The starting design was a 65-residue, three-helix minibinder, modelled against the septum site-determining protein MinD from Thermoanaerobacter.

Target sequence: MRTVYWSAGETAYKTLLAIKEAEKTNSILVDFKEFFPSIHKYFGIDYVPKTELLEFIKRGKTDIELFLSVRKKVRLFTGFNIEDSLKFNTEDMMKIIEMLGPDAVFDTNGGIFFSSTYAALKNADKIYVVMEPFELSYYTTSEYIRFLIQQWDIPADIMIGVVIGKGDVDAAAAVTGLKRVIRERI

Starting design: MSEEEFEAVVAHIVDVVKGELPPRYIDVLRESLREQYDDSGGEASLEDVVRVQEGVAARLVRDMN

Co-folded model of the target and the binder:
């Protein structure tokens, strides 16, 4: 199953939830926060450059294992710093997702301005829509969800709202129109 | 960041939304990013560029609803 963690704005909570899910499901953990990959720092390991990955894609190779790091039984794709990000387009991101296989958890930039975020959302089996614990976050999220559904044809049925901590789950569900909203403690 | 790096970053950001947005919003994004970069005297960081983009995205998403 491909699980995607997304938010309208930047939030560290999304990243922590993605780490937890990958550990629980024994999935590849994928850092798709372009320009600012951070999960390798959480594990205290080095970023892995993606220069050779572009060559792999061009030659039709499928072995992604050379670009995964292992720590604490988690297999991590360390993502794309600015130098690497600028070399990959949306089509390349689609191919990378294919190479990563069917069992992956994606952390994303969120929002709508990164090709990796778009590619992850389009290939997701489940999307966790992470919101901060206040009403402005719910209203902002509702506007972005409408964009994802109407402009990017992302199925609403695969979206699950996530409210952090003391947030009002019922208010989030009412504002966003999501059929399911859960609470997560971090 | 250098002028060359800035233009590559802008092109990358615009590429994913190209065809999904009305041209005027793409123009607003480009103008906002250029203004910040010029105002900084070319000193704008990558984080600064991304912050401007996030503000434009919020406005865009609101306007399209």
């Amino acid at each position: 199953m491909r699980t995607v963690y997304w938010s309208a704005g930047e939030t560290a909570y999304k990243t922590l939830l993605a780490i937890k899910e990958a550990e629980k499901t024994n999935s590849i953990l994928v850092d798709f926060k372009e320009f600012f990959p951070s999960i390798h720092k959480y594990f205290g390991i080095d970023y892995v450059p993606k220069t050779e990955l572009l060559e792999f894609i061009k030659r039709g190779k499928t072995d992604i294992e050379l670009f995964l790091s292992v720590r604490k039984k988690v297999r991590l794709f360390t993502g794309f710093n600015i130098e690497d990000s600028l070399k990959f387009n949306t089509e390349d991101m689609m191919k990378i997702i294919e190479m990563l296989g069917p069992d992956a958890v994606f952390d994303t930039n969120g929002g709508i301005f990164f090709s990796s975020t778009y590619a992850a959302l389009k290939n997701a089996d489940k999307i966790y829509v992470v919101m901060e614990p206040f009403e402005l976050s719910y209203y902002t999220t509702s506007e972005y969800i409408r964009f994802l559904i109407q402009q990017w044809d992302i199925p609403a049925d695969i979206m699950i709202g996530v409210v952090i901590g003391k947030g009002d789950v019922d208010a989030a569900a009412a504002v966003t129109g999501l059929k399911r909203v859960i609470r997560e403690r971090i | 960041m250098s002028e060359e790096e800035f233009e590559a970053v802008v092109a990358h950001i615009v590429d994913v939304v190209k065809g999904e947005l009305p041209p005027r919003y793409i123009d607003v994004l480009r103008e906002s990013l250029r203004e910040q970069y010029d105002d900084s005297g070319g000193e704008a960081s990558l984080e600064d560029v991304v912050r401007v983009q996030e503000g434009v995205a919020a406005r865009l998403v609101r306007d399209m609803n």

Helices 1 and 3 lay across a largely aromatic target surface. At one end, binder Val9, His12, Leu46 and Val50 surrounded target Phe35. In the middle, binder Ile13, Val16, Val17, Leu29, Gln53 and Ala57 enclosed target Phe113. At the other end, binder Leu21, Val61 and Met64 met target Phe147. All structures, gains, losses and unchanged outcomes described here were computed rather than measured.

Each variant carried swaps in the binder and was compared with the baseline, the best design up to that point.

## Variant 1: I13Y, L21W, L46M

The swaps I13Y, L21W and L46M were predicted to be deleterious. Ile13 had touched target Phe113, Leu21 target Phe147, and Leu46 target Phe35, Phe36 and Ile82. The new side chains may have fitted these patches poorly, but the variant had no reliable placement to inspect.

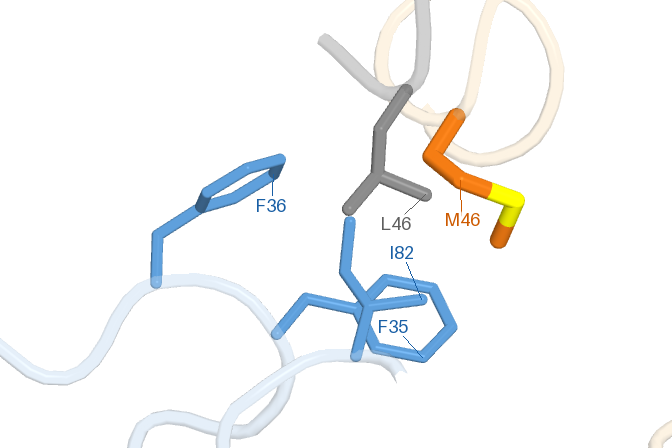
L46M beside target Phe35, Phe36 and Ile82, with the old side chain gray, the new one orange and target residues blue. Here and below, any dashes link polar atoms that lie close in one sampled model; the text counts only contacts that most of the models share.

## Variant 2: L60M, V61P

With L60M and V61P in helix 3, the design was far inferior by the score. Leu60 had made no lasting target contact, whereas Val61 had rested against target Glu143, Tyr144 and Phe147. No dependable pose emerged, plausibly because proline, lacking a backbone NH, disturbed this stretch of helix.

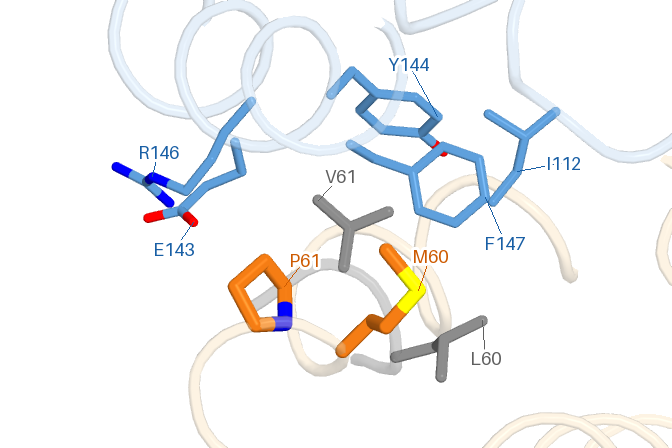
V61P and L60M with target Ile112, Glu143, Tyr144, Arg146 and Phe147.

## Variant 3: H12E, Q53H

Combining H12E and Q53H was computed to be strongly unfavorable. His12 had hydrogen-bonded to target Glu34 and touched Phe35 and Leu86, while Gln53 had flanked target Phe113. Glutamate at position 12 could have repelled Glu34, although the new binding geometry was uncertain.

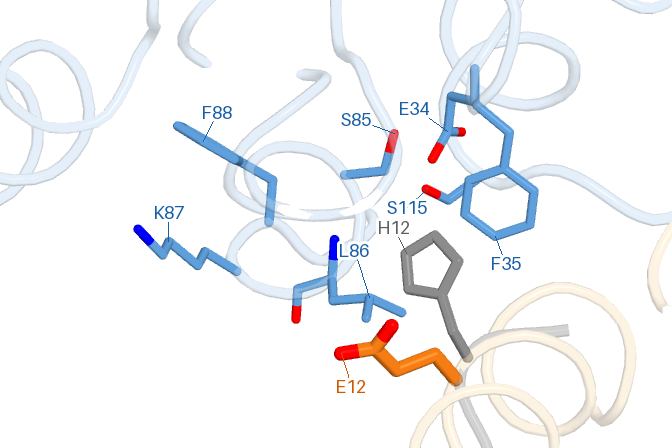
H12E, overlaid on the baseline pose, near target Glu34, Phe35 and Leu86.

## Variant 4: A44V, Q53R

A much weaker binder was expected from A44V and Q53R. Loop residue Ala44 had no stable target contact. Arginine at position 53 may have brought unwelcome bulk and charge beside target Phe113, but the complex was too uncertain to show this.

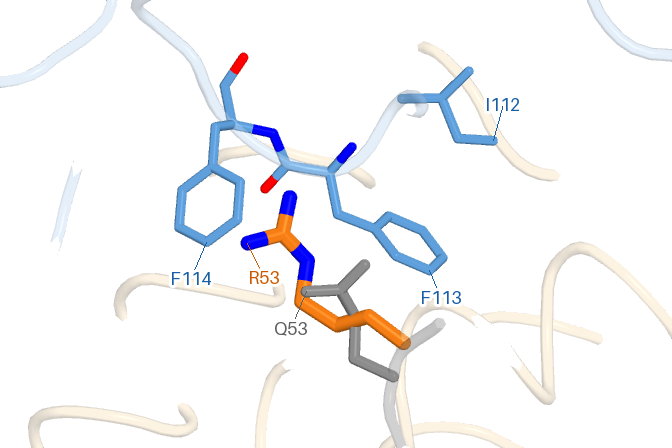
Q53R, overlaid on the baseline pose, with target Ile112, Phe113 and Phe114.

## Variant 5: V16I, L29E

V16I with L29E was predicted to be highly deleterious. Val16 had contacted target Phe113, Phe114 and Ser115, and Leu29 had reached Phe113 from helix 2. The variant could not be placed reliably. Burying a carboxylate in this nonpolar cluster was a likely cost, and isoleucine may have added crowding.

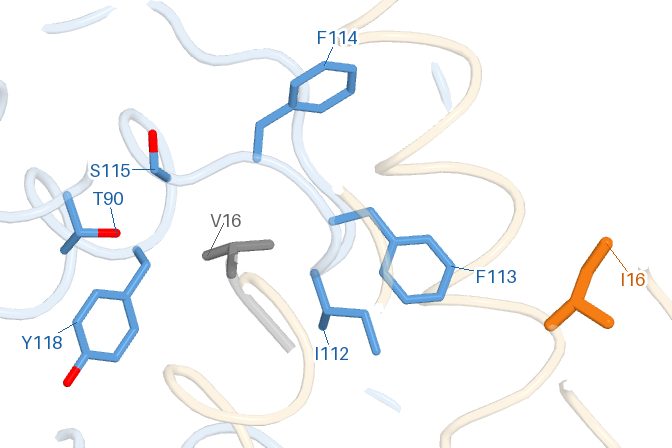
V16I, overlaid on the baseline pose, near target Phe113, Phe114 and Ser115.

## Variant 6: L46I, E47W, R62H

The helix 3 swaps L46I, E47W and R62H were inferior by the score. Leu46 and Glu47 had both touched target Phe36, and Arg62 had formed a salt bridge with target Glu143. Shorter, mostly uncharged histidine would probably have forfeited that bridge, though the new contacts remained unresolved.

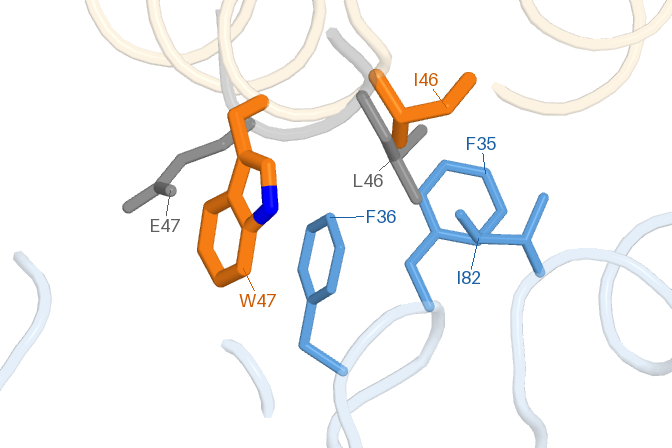
L46I and E47W with target Phe35, Phe36 and Ile82.

## Variant 7: I13F, L21F, V61I

I13F, L21F and V61I were together expected to give a much stronger binder. In helix 1, Phe13 kept target Phe113 and added Phe35 and Phe114. In the following loop, Phe21 kept target Phe147 and added Ile112 and Phe113. Ile61 retained valine's partners and also reached target Ile112.

The larger nonpolar side chains apparently filled space between the target's aromatic patches, although no swap was tested alone. All three entered the baseline.

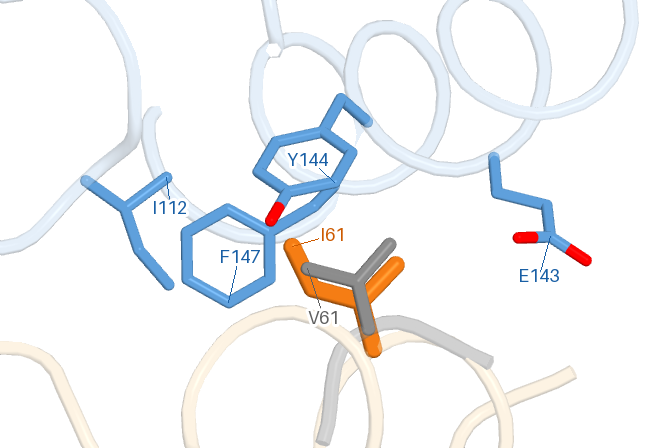
V61I with target Ile112, Glu143, Tyr144 and Phe147.

## Variant 8: F21W, I61A

The pair F21W and I61A was computed to be very unfavorable. Phe21 and Ile61 had shared target Ile112 and Phe147, and no trustworthy pose survived their replacement. Alanine probably left a gap, while tryptophan may have been too broad for its site.

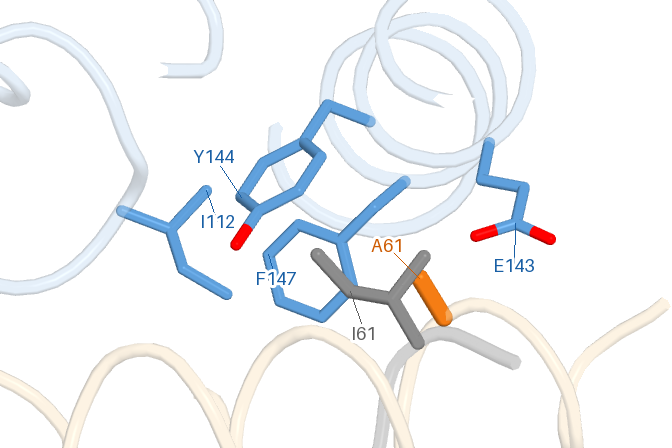
I61A with target Ile112, Glu143, Tyr144 and Phe147.

## Variant 9: F13Y, L46S

By the score, F13Y with L46S was far inferior. Tyr13 kept target Phe113 and Phe114 but lost Phe35. Ser46 also lost Phe35 and only grazed target Phe36 and Ile82. Elsewhere, binder Phe21 left target Phe113, and Ala58 lost its backbone hydrogen bond to target Tyr144.

Binder Asp15 gained hydrogen bonds to target Thr90 and Ser115, and Val16 reached target Trp152. These gains apparently could not offset the loss of nonpolar packing.

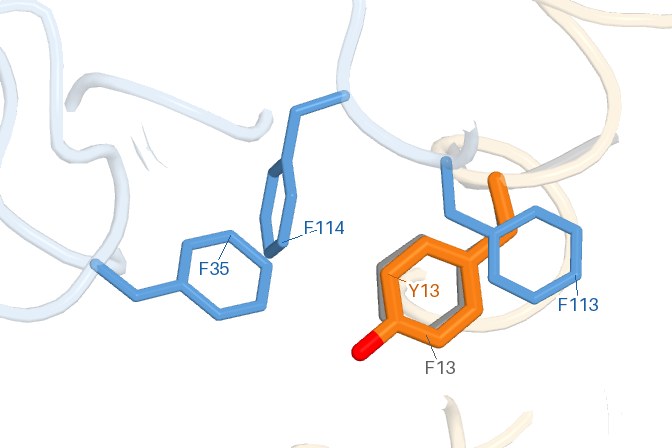
F13Y with target Phe35, Phe113 and Phe114.

## Variant 10: H12P, V16M, V50L

H12P, V16M and V50L were predicted to be severely deleterious. Proline removed the side chain that had bonded to target Glu34 and probably distorted helix 1. The two valines had lain against target Phe113 and Phe35, respectively, where longer chains might have clashed. The variant's placement was too doubtful to separate these possibilities.

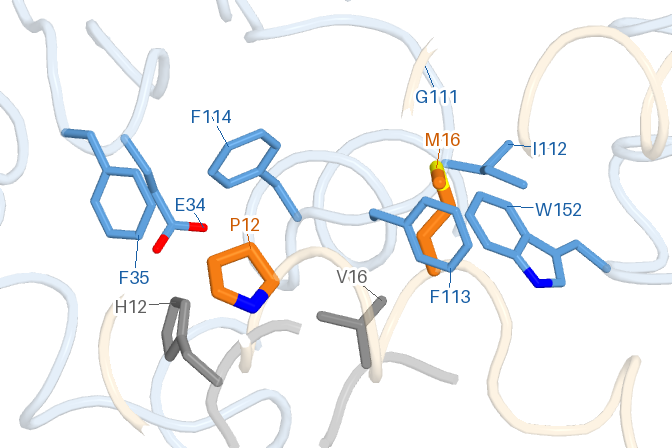
V16M and H12P, overlaid on the baseline pose, near target Glu34, Phe35, Phe113 and Phe114.

## Variant 11: E5L, G19R

In helix 1, E5L and G19R made the design far superior by the score. Leu5 touched target Ile82, as glutamate had, while position 19 held no steady target contact before or after. Binder Val17 gained target Ile112, Glu20 gained target Phe147 and Gln151, and Glu54 no longer sat near the like-charged target Glu10.

Leucine plausibly suited nonpolar Ile82 better, and replacing flexible glycine may have steadied the helix. Both swaps were carried forward.

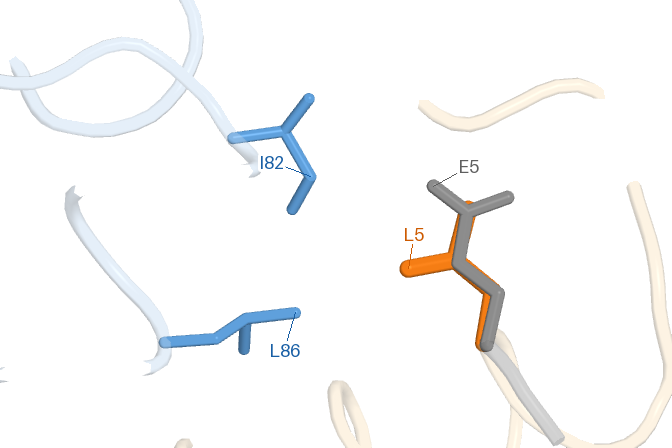
E5L with target Ile82 and Leu86.

## Variant 12: D15E, E47R

D15E plus E47R was expected to yield a weaker binder. Position 15 still only brushed the target, and Arg47 kept target Phe36. Binder Ala57 gained target Ile112, but the contacts newly made by Val17 and Glu20 disappeared. The swapped residues' own contacts did not explain the decline.

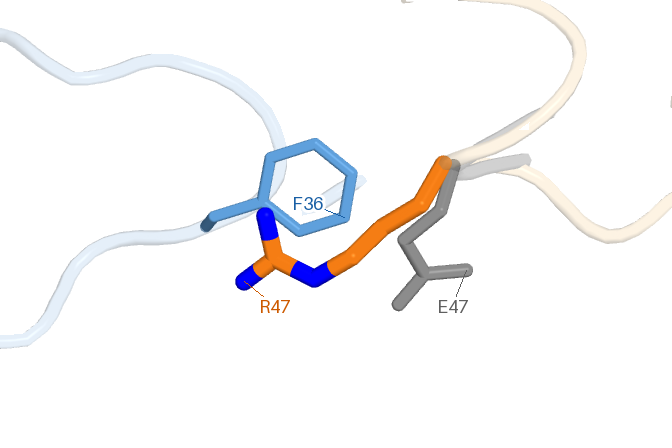
E47R with target Phe36.

## Variant 13: D15S, E47G, A57P

Together, D15S, E47G and A57P were computed to be markedly unfavorable. Ser15 lost the faint contacts with target Asn89 and Thr90, Gly47 scarcely reached target Phe36, and Pro57 stayed on target Phe113. Binder His12 lost target Glu34 and Phe35, and Ala8 lost target Leu86. Glycine and proline may have destabilized helix 3 and shifted the binder.

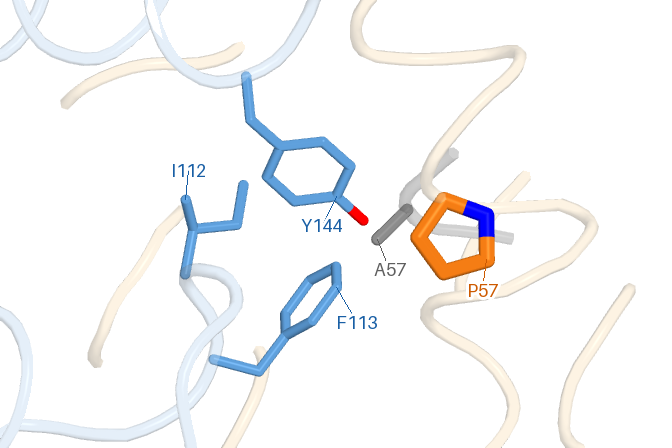
A57P with target Ile112, Phe113 and Tyr144.

## Variant 14: E20D, E47D, I61V

Shortening three side chains through E20D, E47D and I61V was predicted to be deleterious. Asp20 kept target Phe147 and the hydrogen bond to Trp152, but no longer packed against Gln151 or Trp152. Asp47 and Val61 kept their partners, while binder Val17, Phe21 and Met64 lost target Ile112, Phe113 and Gln151, respectively. The reduced reach seemed to loosen the surrounding interface.

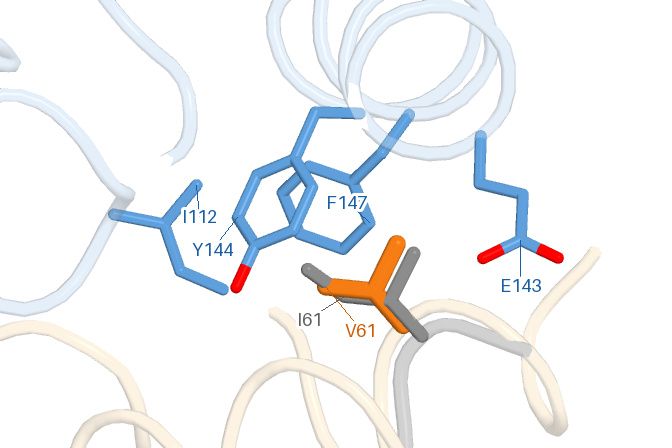
I61V with target Ile112, Glu143, Tyr144 and Phe147.

## Variant 15: D15E, Y25M

The predicted effect of D15E and Y25M was about neutral, and the baseline was retained. Glu15 gave up marginal contacts with target Asn89 and Thr90, and neither residue at position 25 in helix 2 engaged the target steadily. Binder Met64 lost target Phe147. Both swaps were probably tolerated because they lay outside the interface core.

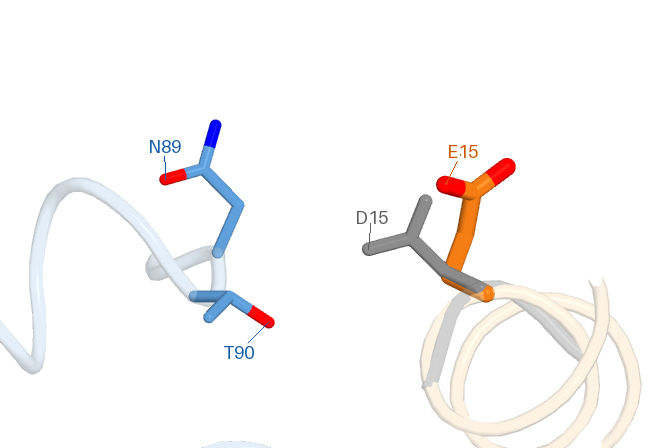
D15E with target Asn89 and Thr90.

## Final design and target preferences

The best design was variant 11, carrying E5L, I13F, G19R, L21F and V61I. It was far superior to the start by the score, and its interface was predicted with confidence.

Final design: MSEELFEAVVAHFVDVVKREFPPRYIDVLRESLREQYDDSGGEASLEDVVRVQEGVAARLIRDMN

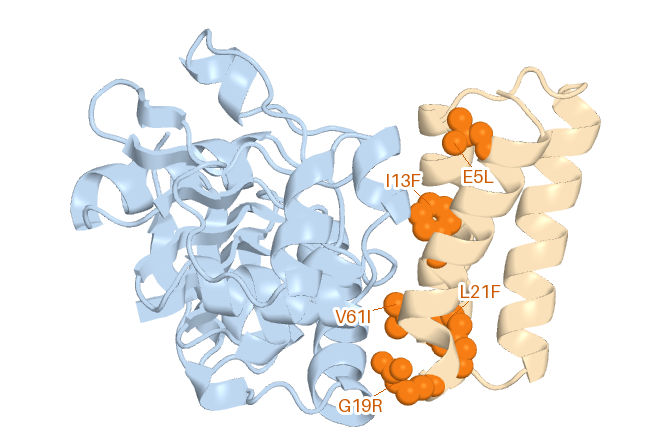
The whole final complex, with the target pale blue, the binder pale orange and side chains differing from the start as orange spheres.

The predictions favored continuous nonpolar cover over target Phe35, Ile112, Phe113, Phe114 and Phe147. Binder Phe13, Phe21 and Ile61 linked these patches, supported by aliphatic residues at 16, 17, 29, 46 and 50. Leu5 beside target Ile82 was favored jointly with Arg19. At the polar edges, the best design kept His12 for target Glu34, Glu20 for target Trp152 and Arg62 for target Glu143.

The predictions disfavored variants with proline or glycine introduced into the contacting helices, tyrosine at 13, tryptophan at 21, charge at 29, serine at 46, histidine or arginine at 53, or shorter side chains at 20 and 61. Because swaps always came in groups, these preferences for individual positions remained inferences.